# A nanobody against All1943: the interface, residue by residue

A glycine marked this site on the All1943 protein from Nostocaceae. It sat in a short loop between helices, where its backbone was open to hydrogen bonding with a 126-residue nanobody. All structures and binding outcomes described here came from computation, and none was measured.

Target sequence: MSSKNTTMLSCDWPIEQLPGLSQEEQSRLQNCGIQTTAGLVKQGKTLESRLALASRLQVHPQYVNKWIALADLARIPGVGTQYCGLLLHAGVASVAQLAQIPTHRLHKQILRLQVATLQRRDLCPAIELVQQWSQQANMVNGQQSTVNS

Starting nanobody: QVQLVESGGGSVQAGGSLRLSCAASGNTYDLYVMGWFRQAPGKEREGVAALGVLVDNKYYADSVKGRFTVSLDNAKNTVYLQMNSLKPEDTALYYCAASPQAFGDEVLEEDFYQYWGQGTQVTVSA

In silico complex, binder last:
Amino acid sequence: MSSKNTTMLSCDWPIEQLPGLSQEEQSRLQNCGIQTTAGLVKQGKTLESRLALASRLQVHPQYVNKWIALADLARIPGVGTQYCGLLLHAGVASVAQLAQIPTHRLHKQILRLQVATLQRRDLCPAIELVQQWSQQANMVNGQQSTVNS
Amino acid sequence: QVQLVESGGGSVQAGGSLRLSCAASGNTYDLYVMGWFRQAPGKEREGVAALGVLVDNKYYADSVKGRFTVSLDNAKNTVYLQMNSLKPEDTALYYCAASPQAFGDEVLEEDFYQYWGQGTQVTVSA
């Protein structure tokens, strides 16, 4: 049904905009044919493909898992490349996990993280933005990633 | 299947140091948190320390902060617990644990973890 909901609720980014990759790591991914966050998430669909990618890149599989988690979270429009790193640091590693966490618990965890590391409570995203992330995650959730668009 | 094997336990005098190791093997690629627990005789098992595998976030029980350090060697799939300034109260069977769950406000609670090692004994004499 609504192509409006599908198109409006998922973002795809050039791989070089994803935080946490060096220029060398970006180049290696691009040389493997992975140009965007959607391409990287596709590699994260199976353990076998993640291991194959890690082997081809000659990196530890945990780096691939980290990059896939960031790329997955960045699909959420309100999260994007700006907040995917914050969510990973708060303990959220996928859109599916984000969709299941109550907004107040997630906001509290992020606030705790911001106080502990930056001592800047005012830099914590507003709870309304965090609620938007949760809502968008529910719409993007992998259970409805099969294509009708 | 994930297997966790602890080592490095032993006897030490109060004030001493020990380093525990936990080697993870098997299908470890979806593990997001590794933790250390301990159980003293007659007591319930309690969380000691934990770390996130994807980012460098570490958690400690209040009773060990400043004395214990948890770390990860990704190349060896091994988690370490460096225990300094040991006290007799630290005497316990120490367990390694691992979880496929990434959300972290429960990382020092047993129910957060799916996989467990057999434990290694640490004895601290007065």
């Amino acid at each position: 049904m609504s192509s409006k909901n599908t198109t409006m609720l998922s973002c795809d980014w050039p791989i070089e905009q994803l935080p946490g990759l060096s220029q060398e790591e970006q180049s290696r991914l691009q040389n493997c044919g992975i140009q965007t966050t959607a391409g990287l998430v596709k590699q994260g669909k199976t353990l076998e493909s993640r291991l194959a990618l890690a082997s081809r890149l000659q990196v530890h599989p945990q780096y691939v898992n980290k990059w896939i988690a960031l790329a997955d979270l960045a699909r959420i429009p309100g999260v994007g490349t700006q907040y995917c790193g914050l969510l990973l640091h708060a303990g959220v590693a996928s859109v599916a996990q984000l969709a299941q966490i109550p907004t107040h618990r997630l906001h509290k965890q992020i606030l705790r993280l911001q106080v502990a590391t930056l001592q800047r409570r005012d830099l914590c995203p507003a709870i309304e933005l965090v609620q938007q992330w949760s809502q968008q995650a529910n719409m993007v959730n992998g259970q409805q990633s099969t294509v009708n668009s | 299947q994930v297997q966790l094997v602890e080592s490095g336990g032993g006897s030490v005098q109060a004030g001493g140091s020990l380093r525990l190791s936990c080697a993870a093997s098997g299908n470890t690629y979806d593990l997001y948190v590794m933790g250390w627990f301990r159980q003293a005789p007659g007591k319930e098992r309690e969380g000691v320390a934990a770390l996130g595998v994807l980012v460098d976030n570490k958690y400690y029980a209040d009773s060990v902060k400043g004395r214990f350090t948890v770390s990860l060697d990704n190349a060896k799939n091994t988690v370490y617990l460096q225990m300094n300034s040991l006290k007799p109260e630290d005497t316990a069977l120490y367990y390694c644990a691992a979880s496929p769950q990434a959300f972290g406000d429960e990382v020092l609670e047993e129910d957060f973890y799916q996989y467990w090692g057999q434990g290694t004994q640490v004895t601290v004499s007065a």

Numbering runs sequentially along each chain, without an antibody numbering scheme. At the start, the binder's Phe103 in CDR3 made a backbone hydrogen bond with that glycine, the target's Gly91. In CDR2, Leu54 and Val55 lay against the target's Leu88, while Tyr29 in CDR1 rested on the target's Leu47, Leu51 and Pro61. Every mutation was made in the binder, and each design was compared with its parent, the best design up to that point.

## CDR1 and the CDR2 contact with the target's Leu88

With Asp30Gln in place in CDR1, predicted binding was stronger than for the starting design. Asp30 had formed a salt bridge with the target's Arg50, whereas Gln30 held no steady contact. CDR3 shifted too: Pro100 and Ala102 reached the target's Gln97, and Asp105 traded the target's Arg105 for Lys108. The Arg50 bridge was evidently dispensable, though the local contacts did not explain the gain. This design became the parent.

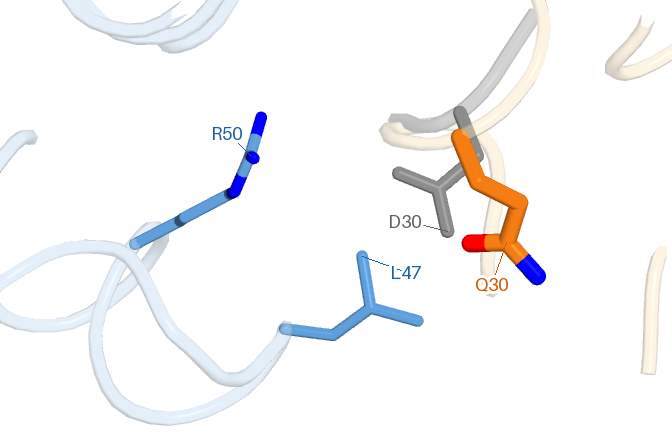
Asp30Gln near the target's Leu47 and Arg50, with the old side chain gray, the new one orange and target residues blue. Here and below, any dashes link polar atoms that lie close in one sampled model; only those that persist from model to model count as bonds in the text.

The complex with the Leu54Gln variant was predicted to be far weaker than the parent's. Leu54 had packed against the target's Asn65 and Leu88, and with glutamine the binder could not be placed reliably. Glutamine is of similar size but polar, which suggested that this spot needed a nonpolar group.

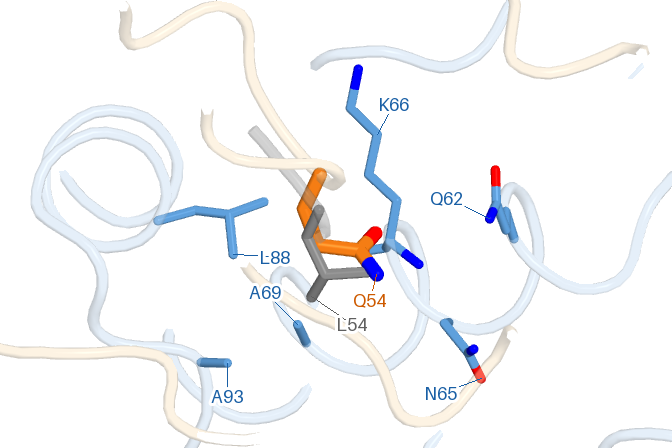
Leu54Gln among the target's Gln62, Asn65, Lys66, Ala69, Leu88 and Ala93.

Leu54Ala looked like a large step backward in the predictions, again leaving the binding position uncertain. Alanine is nonpolar, but its methyl group would hardly span the space between the target's Asn65 and Leu88. Size therefore seemed to matter as well, and Leu54 stayed.

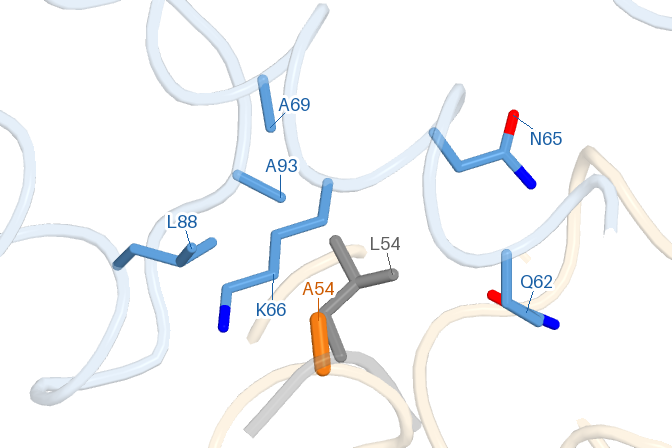
Leu54Ala laid onto the parent's pose, with the target's Gln62, Asn65, Lys66, Ala69, Leu88 and Ala93.

## Around the target's Gly91 loop

For Gly52Arg in CDR2, the prediction was better binding. Gly52 had made no lasting contact, while the long arginine reached the target's Gly91. The binder's Asn57 gained a hydrogen bond to the target's His89, and Phe103 settled against the target's Val92 and Ile101, although the Gln97 and Lys108 contacts disappeared. Arginine may have filled empty space between CDR2 and the target loop. It was carried forward.

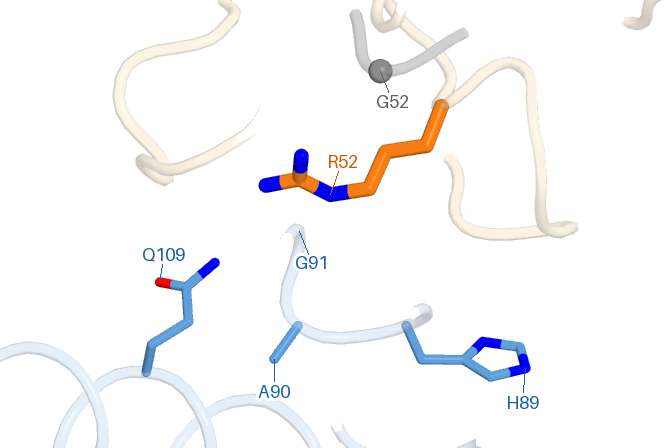
Gly52Arg beside the target's His89, Ala90, Gly91 and Gln109.

Phe103Glu in CDR3 greatly weakened predicted binding and was dropped. Besides its backbone bond to the target's Gly91, Phe103 had packed against Val92, Ile101, Arg105, Leu106 and Gln109. The glutamate variant had no dependable pose. Despite the nearby arginine, this looked like a largely nonpolar pocket, where burying a carboxylate would be costly.

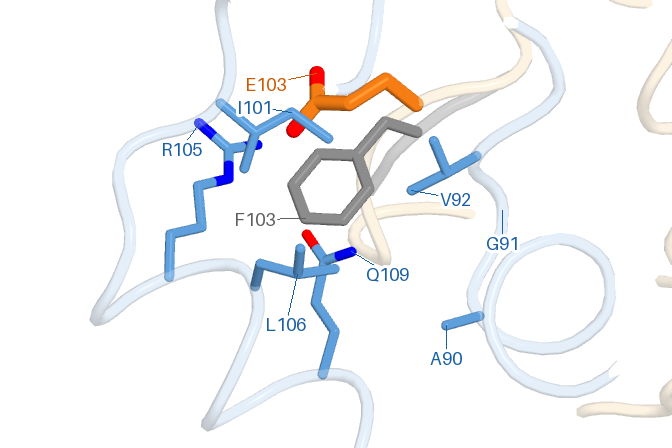
Phe103Glu with the target's Ala90, Gly91, Val92, Ile101, Arg105, Leu106 and Gln109.

Tested together, Arg52Trp, Val53Ile and Ala102Val fell far short of the parent in predicted binding. Trp52 only grazed the target's Ala90 and Gly91, and Ile53 was as marginal at the target's Gln62 as valine had been. Val102 packed on the target's Gly91, Val92 and Gln97, but Phe103 lost Val92. The added bulk may have crowded the loop, though no single mutation could be blamed. None was kept.

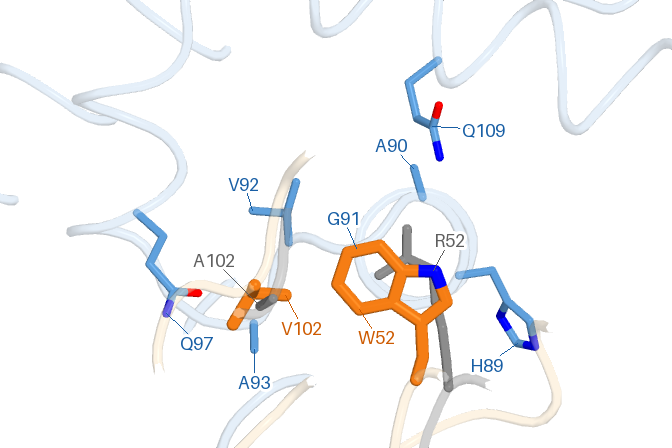
Ala102Val and Arg52Trp with the target's His89, Ala90, Gly91, Val92, Ala93, Gln97 and Gln109.

With Asn57Leu in CDR2 and Ala102Ser in CDR3, modelled binding was stronger than for the parent. Leu57 gave up asparagine's hydrogen bonds to the target's His89 and packed on its Leu113. Ala102 had only brushed the target's Gly91 and Gln97, whereas the serine hydrogen-bonded to both, through the backbone in the case of Gly91. Arg52 lost its packing on that glycine. Each new side chain plausibly suited its surroundings, but their shares of the gain could not be separated. Both entered the parent.

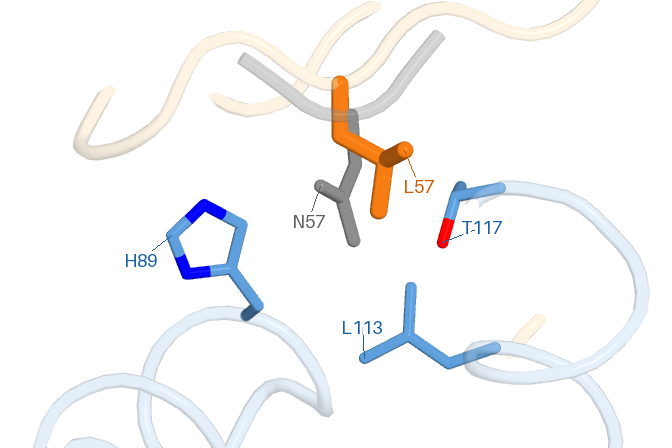
Asn57Leu near the target's His89, Leu113 and Thr117.

## From the target's Gln62 to its Arg112

The complex carrying Tyr32Phe, Val53Thr and Val107Leu, one in each CDR, was predicted to be tighter than the parent's. Phe32 packed on the target's Ala93 as tyrosine had, and position 107 still made no steady contact. Thr53, shaped like valine but bearing a hydroxyl, turned packing on the target's Gln62 into a hydrogen bond.

Elsewhere, Arg52 bonded to the backbone of the target's His89, Leu57 packed on that histidine, and the Gly104 backbone bonded to the target's Gln109. Phe103 lost the target's Val92, and Asp105 lost its salt bridge to the target's Arg112. Thr53 offered the most direct explanation, but it was never tested alone. All three mutations were retained.

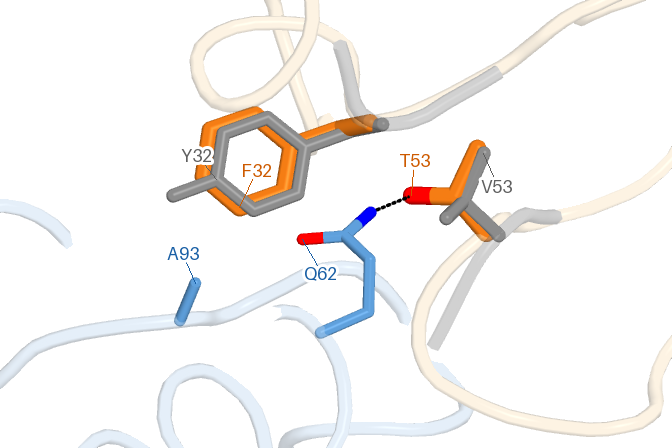
Val53Thr and Tyr32Phe with the target's Gln62 and Ala93.

The CDR2 combination of Leu54Trp, Val55Ile and Tyr59Glu looked like a major setback in the modelling and was discarded. Trp54 kept leucine's partners on the target and added Ala69 and Ala93. However, Ile55 held the target's His89 without Leu88, and Glu59 lost tyrosine's faint touch on His89. Arg52 and Leu57 also let go of that histidine. The larger ring may have displaced its neighbours, though the other mutations could equally have contributed.

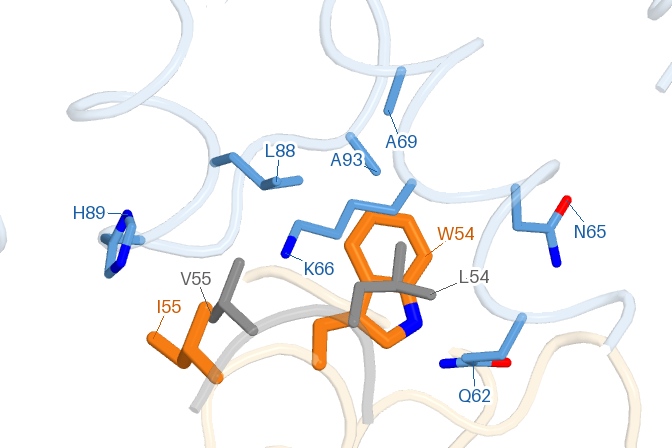
Leu54Trp and Val55Ile with the target's Gln62, Asn65, Lys66, Ala69, Leu88, His89 and Ala93.

For Val55Leu, Phe103Arg and Glu106Ala together, the forecast was much worse binding. The binder adopted a different pose, with Leu55 on the target's Leu86 instead of Leu88 and His89. Arg103 only skimmed the surface and lacked the backbone bond to the target's Gly91, while Ala106 lost glutamate's salt bridge to the target's Arg112. A charge in place of the ring was a plausible but unisolated cause. The parent stood.

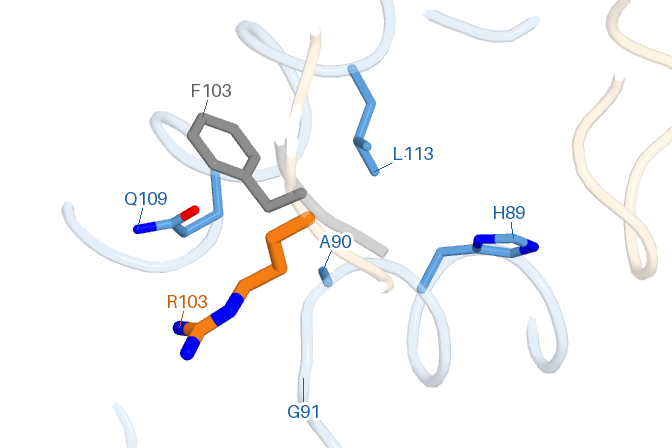
Phe103Arg with the target's His89, Ala90, Gly91, Gln109 and Leu113, the parent binder laid onto the new pose.

Leu54Asp sharply weakened computed binding. Leucine had packed against the target's Gln62, Asn65, Lys66 and Leu88, but aspartate hardly reached Lys66 and Leu88 and formed no salt bridge with the lysine. A new bond from Arg52 to the target's Leu88 backbone did not compensate. As with glutamine and alanine, lost nonpolar packing was the likely cause, and leucine remained.

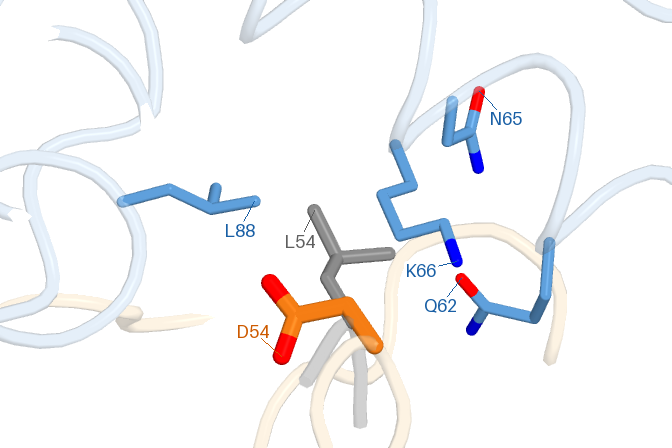
Leu54Asp beside the target's Gln62, Asn65, Lys66 and Leu88.

Assessed as a pair, Leu54Tyr and Asp105Glu were predicted to underperform the parent. Tyr54 packed on the target's Leu88 and hydrogen-bonded to its backbone, but left Gln62, Asn65 and Lys66. Glu105 preserved the salt bridge to the target's Arg105 while losing the backbone bond to Gln109. Tyr29 also slipped off the target's Leu51, and Arg52 off His89. The ring seemed only a partial substitute for leucine, although the longer acid may have shared the blame. Neither was adopted.

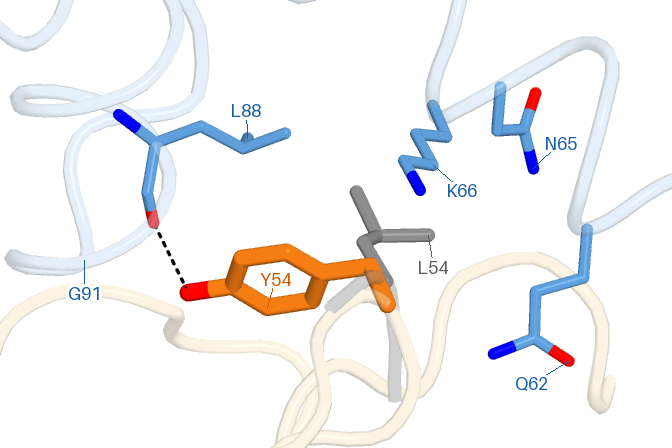
Leu54Tyr with the target's Gln62, Asn65, Lys66, Leu88 and Gly91.

## CDR3 and its neighbours in CDR1 and CDR2

With Asp111Gly in CDR3, predicted binding was about the same as for the parent. Neither residue made steady contact with the target, which probably explained why removing the charge mattered little. Asp111 stayed.

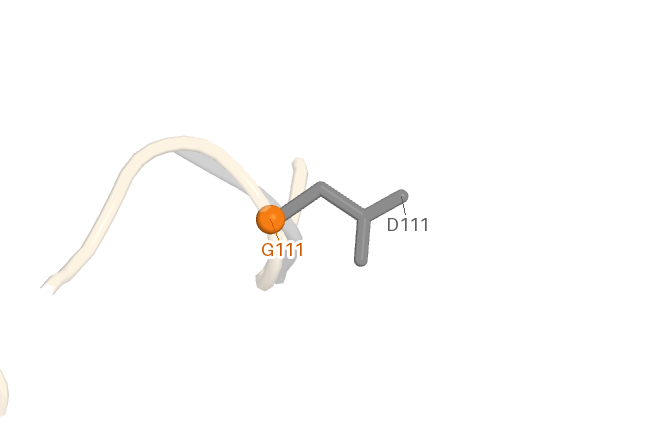
Asp111Gly, with no target residue close enough to be drawn.

The complex bearing Tyr29His and Phe103Asn was modelled as much weaker than the parent's and was set aside. His29 kept the target's Leu51 and gained a backbone bond to Asn65, but lost Leu47 and Pro61. Asn103 retained the backbone bond to the target's Gly91 without any of the ring's packing, and Asp105 switched from the target's Arg105 to Arg112. Both mutations thinned nonpolar contacts, so either could have driven the decline.

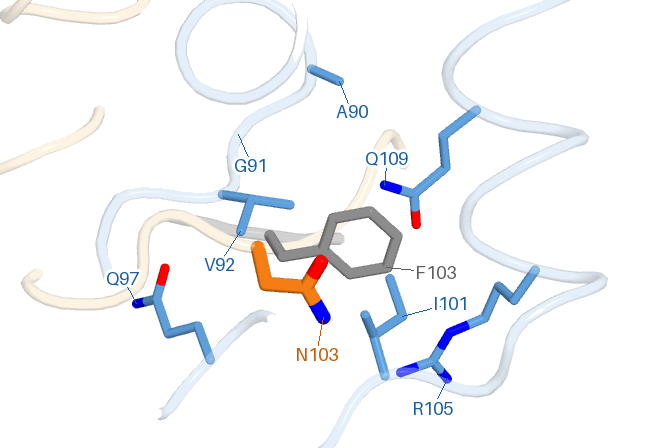
Phe103Asn with the target's Ala90, Gly91, Val92, Gln97, Ile101, Arg105 and Gln109.

Glu106Tyr looked like a wash in the predictions. The CDR3 glutamate's salt bridge to the target's Arg112 vanished, and tyrosine found no regular partner. That ion pair apparently contributed little, as is common where water competes for surface charges. The parent kept Glu106.

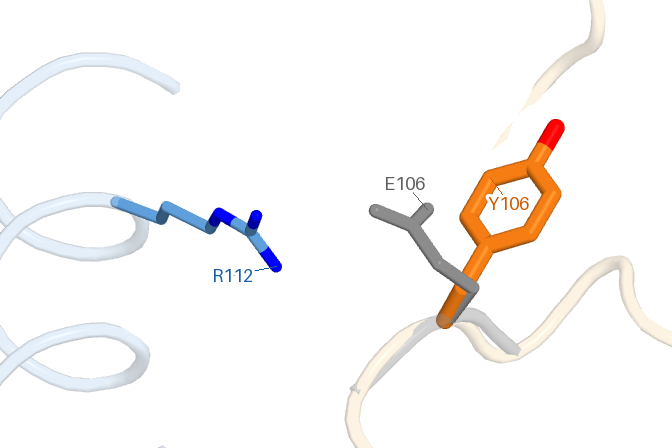
Glu106Tyr near the target's Arg112.

For Tyr29Lys, Val55Ile and Ser102Asn combined, the prediction was far worse binding, and none was retained. No trustworthy pose emerged. The mutations affected Tyr29's nonpolar patch, Val55's packing on the target's Leu88 and His89, and Ser102's hydrogen bonds to the target's Gly91 and Gln97. Without a pose, the damage could not be located.

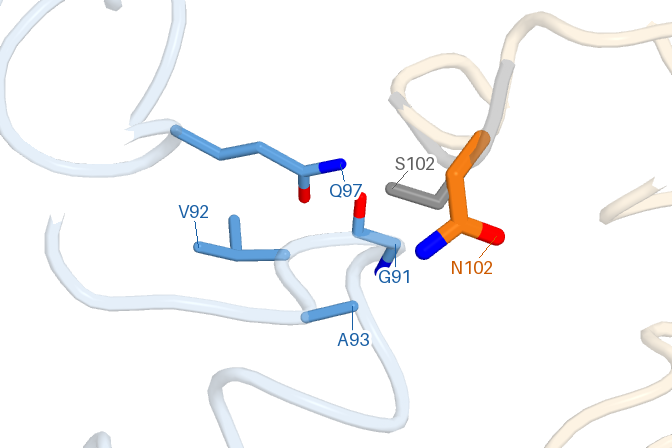
Ser102Asn beside the target's Gly91, Val92, Ala93 and Gln97.

Arg52Ser weakened predicted binding and was not kept. Arginine had hydrogen-bonded to the backbone of the target's His89 and Ala90, at the end of a helix, where free carbonyls welcome a positive donor. Serine made no steady contact. Phe32 also lost the target's Ala93, and Gly104 and Asp105 lost their backbone bonds to the target's Gln109. Together with the earlier glycine, this suggested that the position needed arginine's reach.

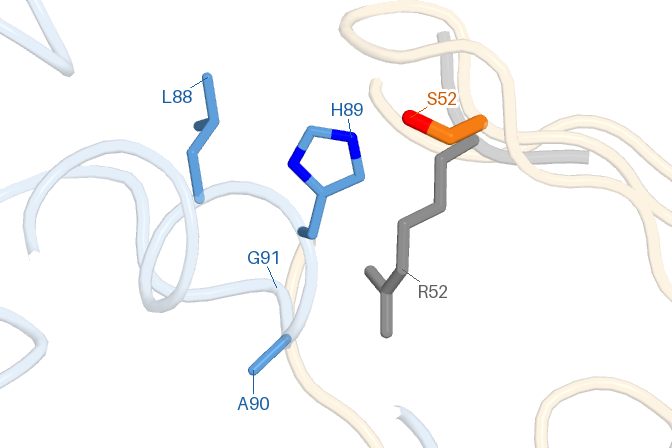
Arg52Ser with the target's Leu88, His89, Ala90 and Gly91.

Tested alone, Phe103Thr underperformed the parent in the calculations. Threonine kept the backbone bond to the target's Gly91 and packed on Gln97, but left Ile101, Arg105, Leu106 and Gln109. Asp105 again moved its salt bridge from the target's Arg105 to Arg112. The backbone bond evidently could not make up for a vacated pocket, and Phe103 stayed.

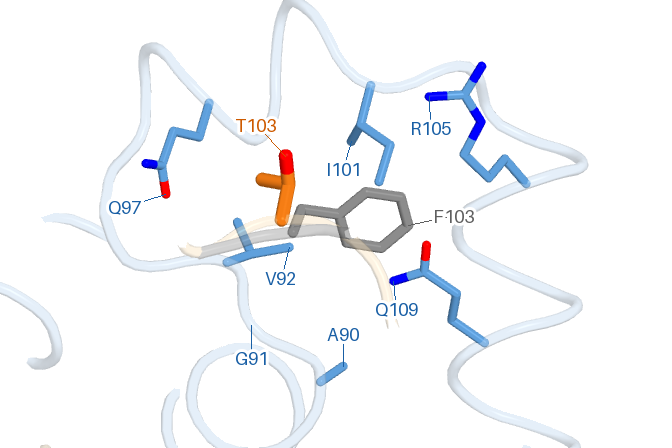
Phe103Thr with the target's Ala90, Gly91, Val92, Gln97, Ile101, Arg105 and Gln109.

## The whole interface

The best design carried Asp30Gln, Tyr32Phe, Gly52Arg, Val53Thr, Asn57Leu, Ala102Ser and Val107Leu. It was predicted to bind far better than the starting nanobody, with a confidently modelled interface.

Final sequence: QVQLVESGGGSVQAGGSLRLSCAASGNTYQLFVMGWFRQAPGKEREGVAALRTLVDLKYYADSVKGRFTVSLDNAKNTVYLQMNSLKPEDTALYYCAASPQSFGDELLEEDFYQYWGQGTQVTVSA

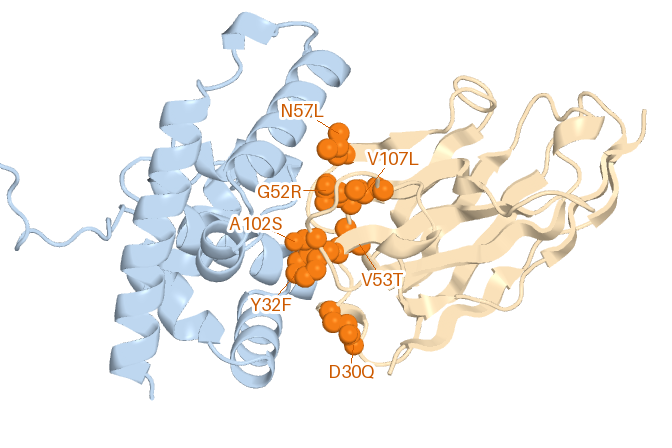
The final complex, with the target pale blue, the binder pale orange and side chains that differ from the start as orange spheres.

The predictions favored two nonpolar anchors on the binder: leucine at 54 against the target's Asn65 and Leu88, and phenylalanine at 103 against the target's Ile101, Arg105, Leu106 and Gln109. Between them, they favored a long hydrogen-bond donor, Arg52, reaching the backbone of the target's His89 and Ala90.

Support was less direct for residues changed only in combination. These included small hydroxyl side chains at 53 and 102, facing the target's Gln62 and its Gly91 and Gln97, and Leu57 against the target's Leu113. The same caution applied to keeping Tyr29, Val55 and Asp105. The binder's acids at 30, 106 and 111 appeared dispensable.

The predictions argued against small, polar or charged replacements at either anchor, and against shortening Arg52. Designs with aromatic rings at 52 or 54 also fared worse, though always alongside other mutations.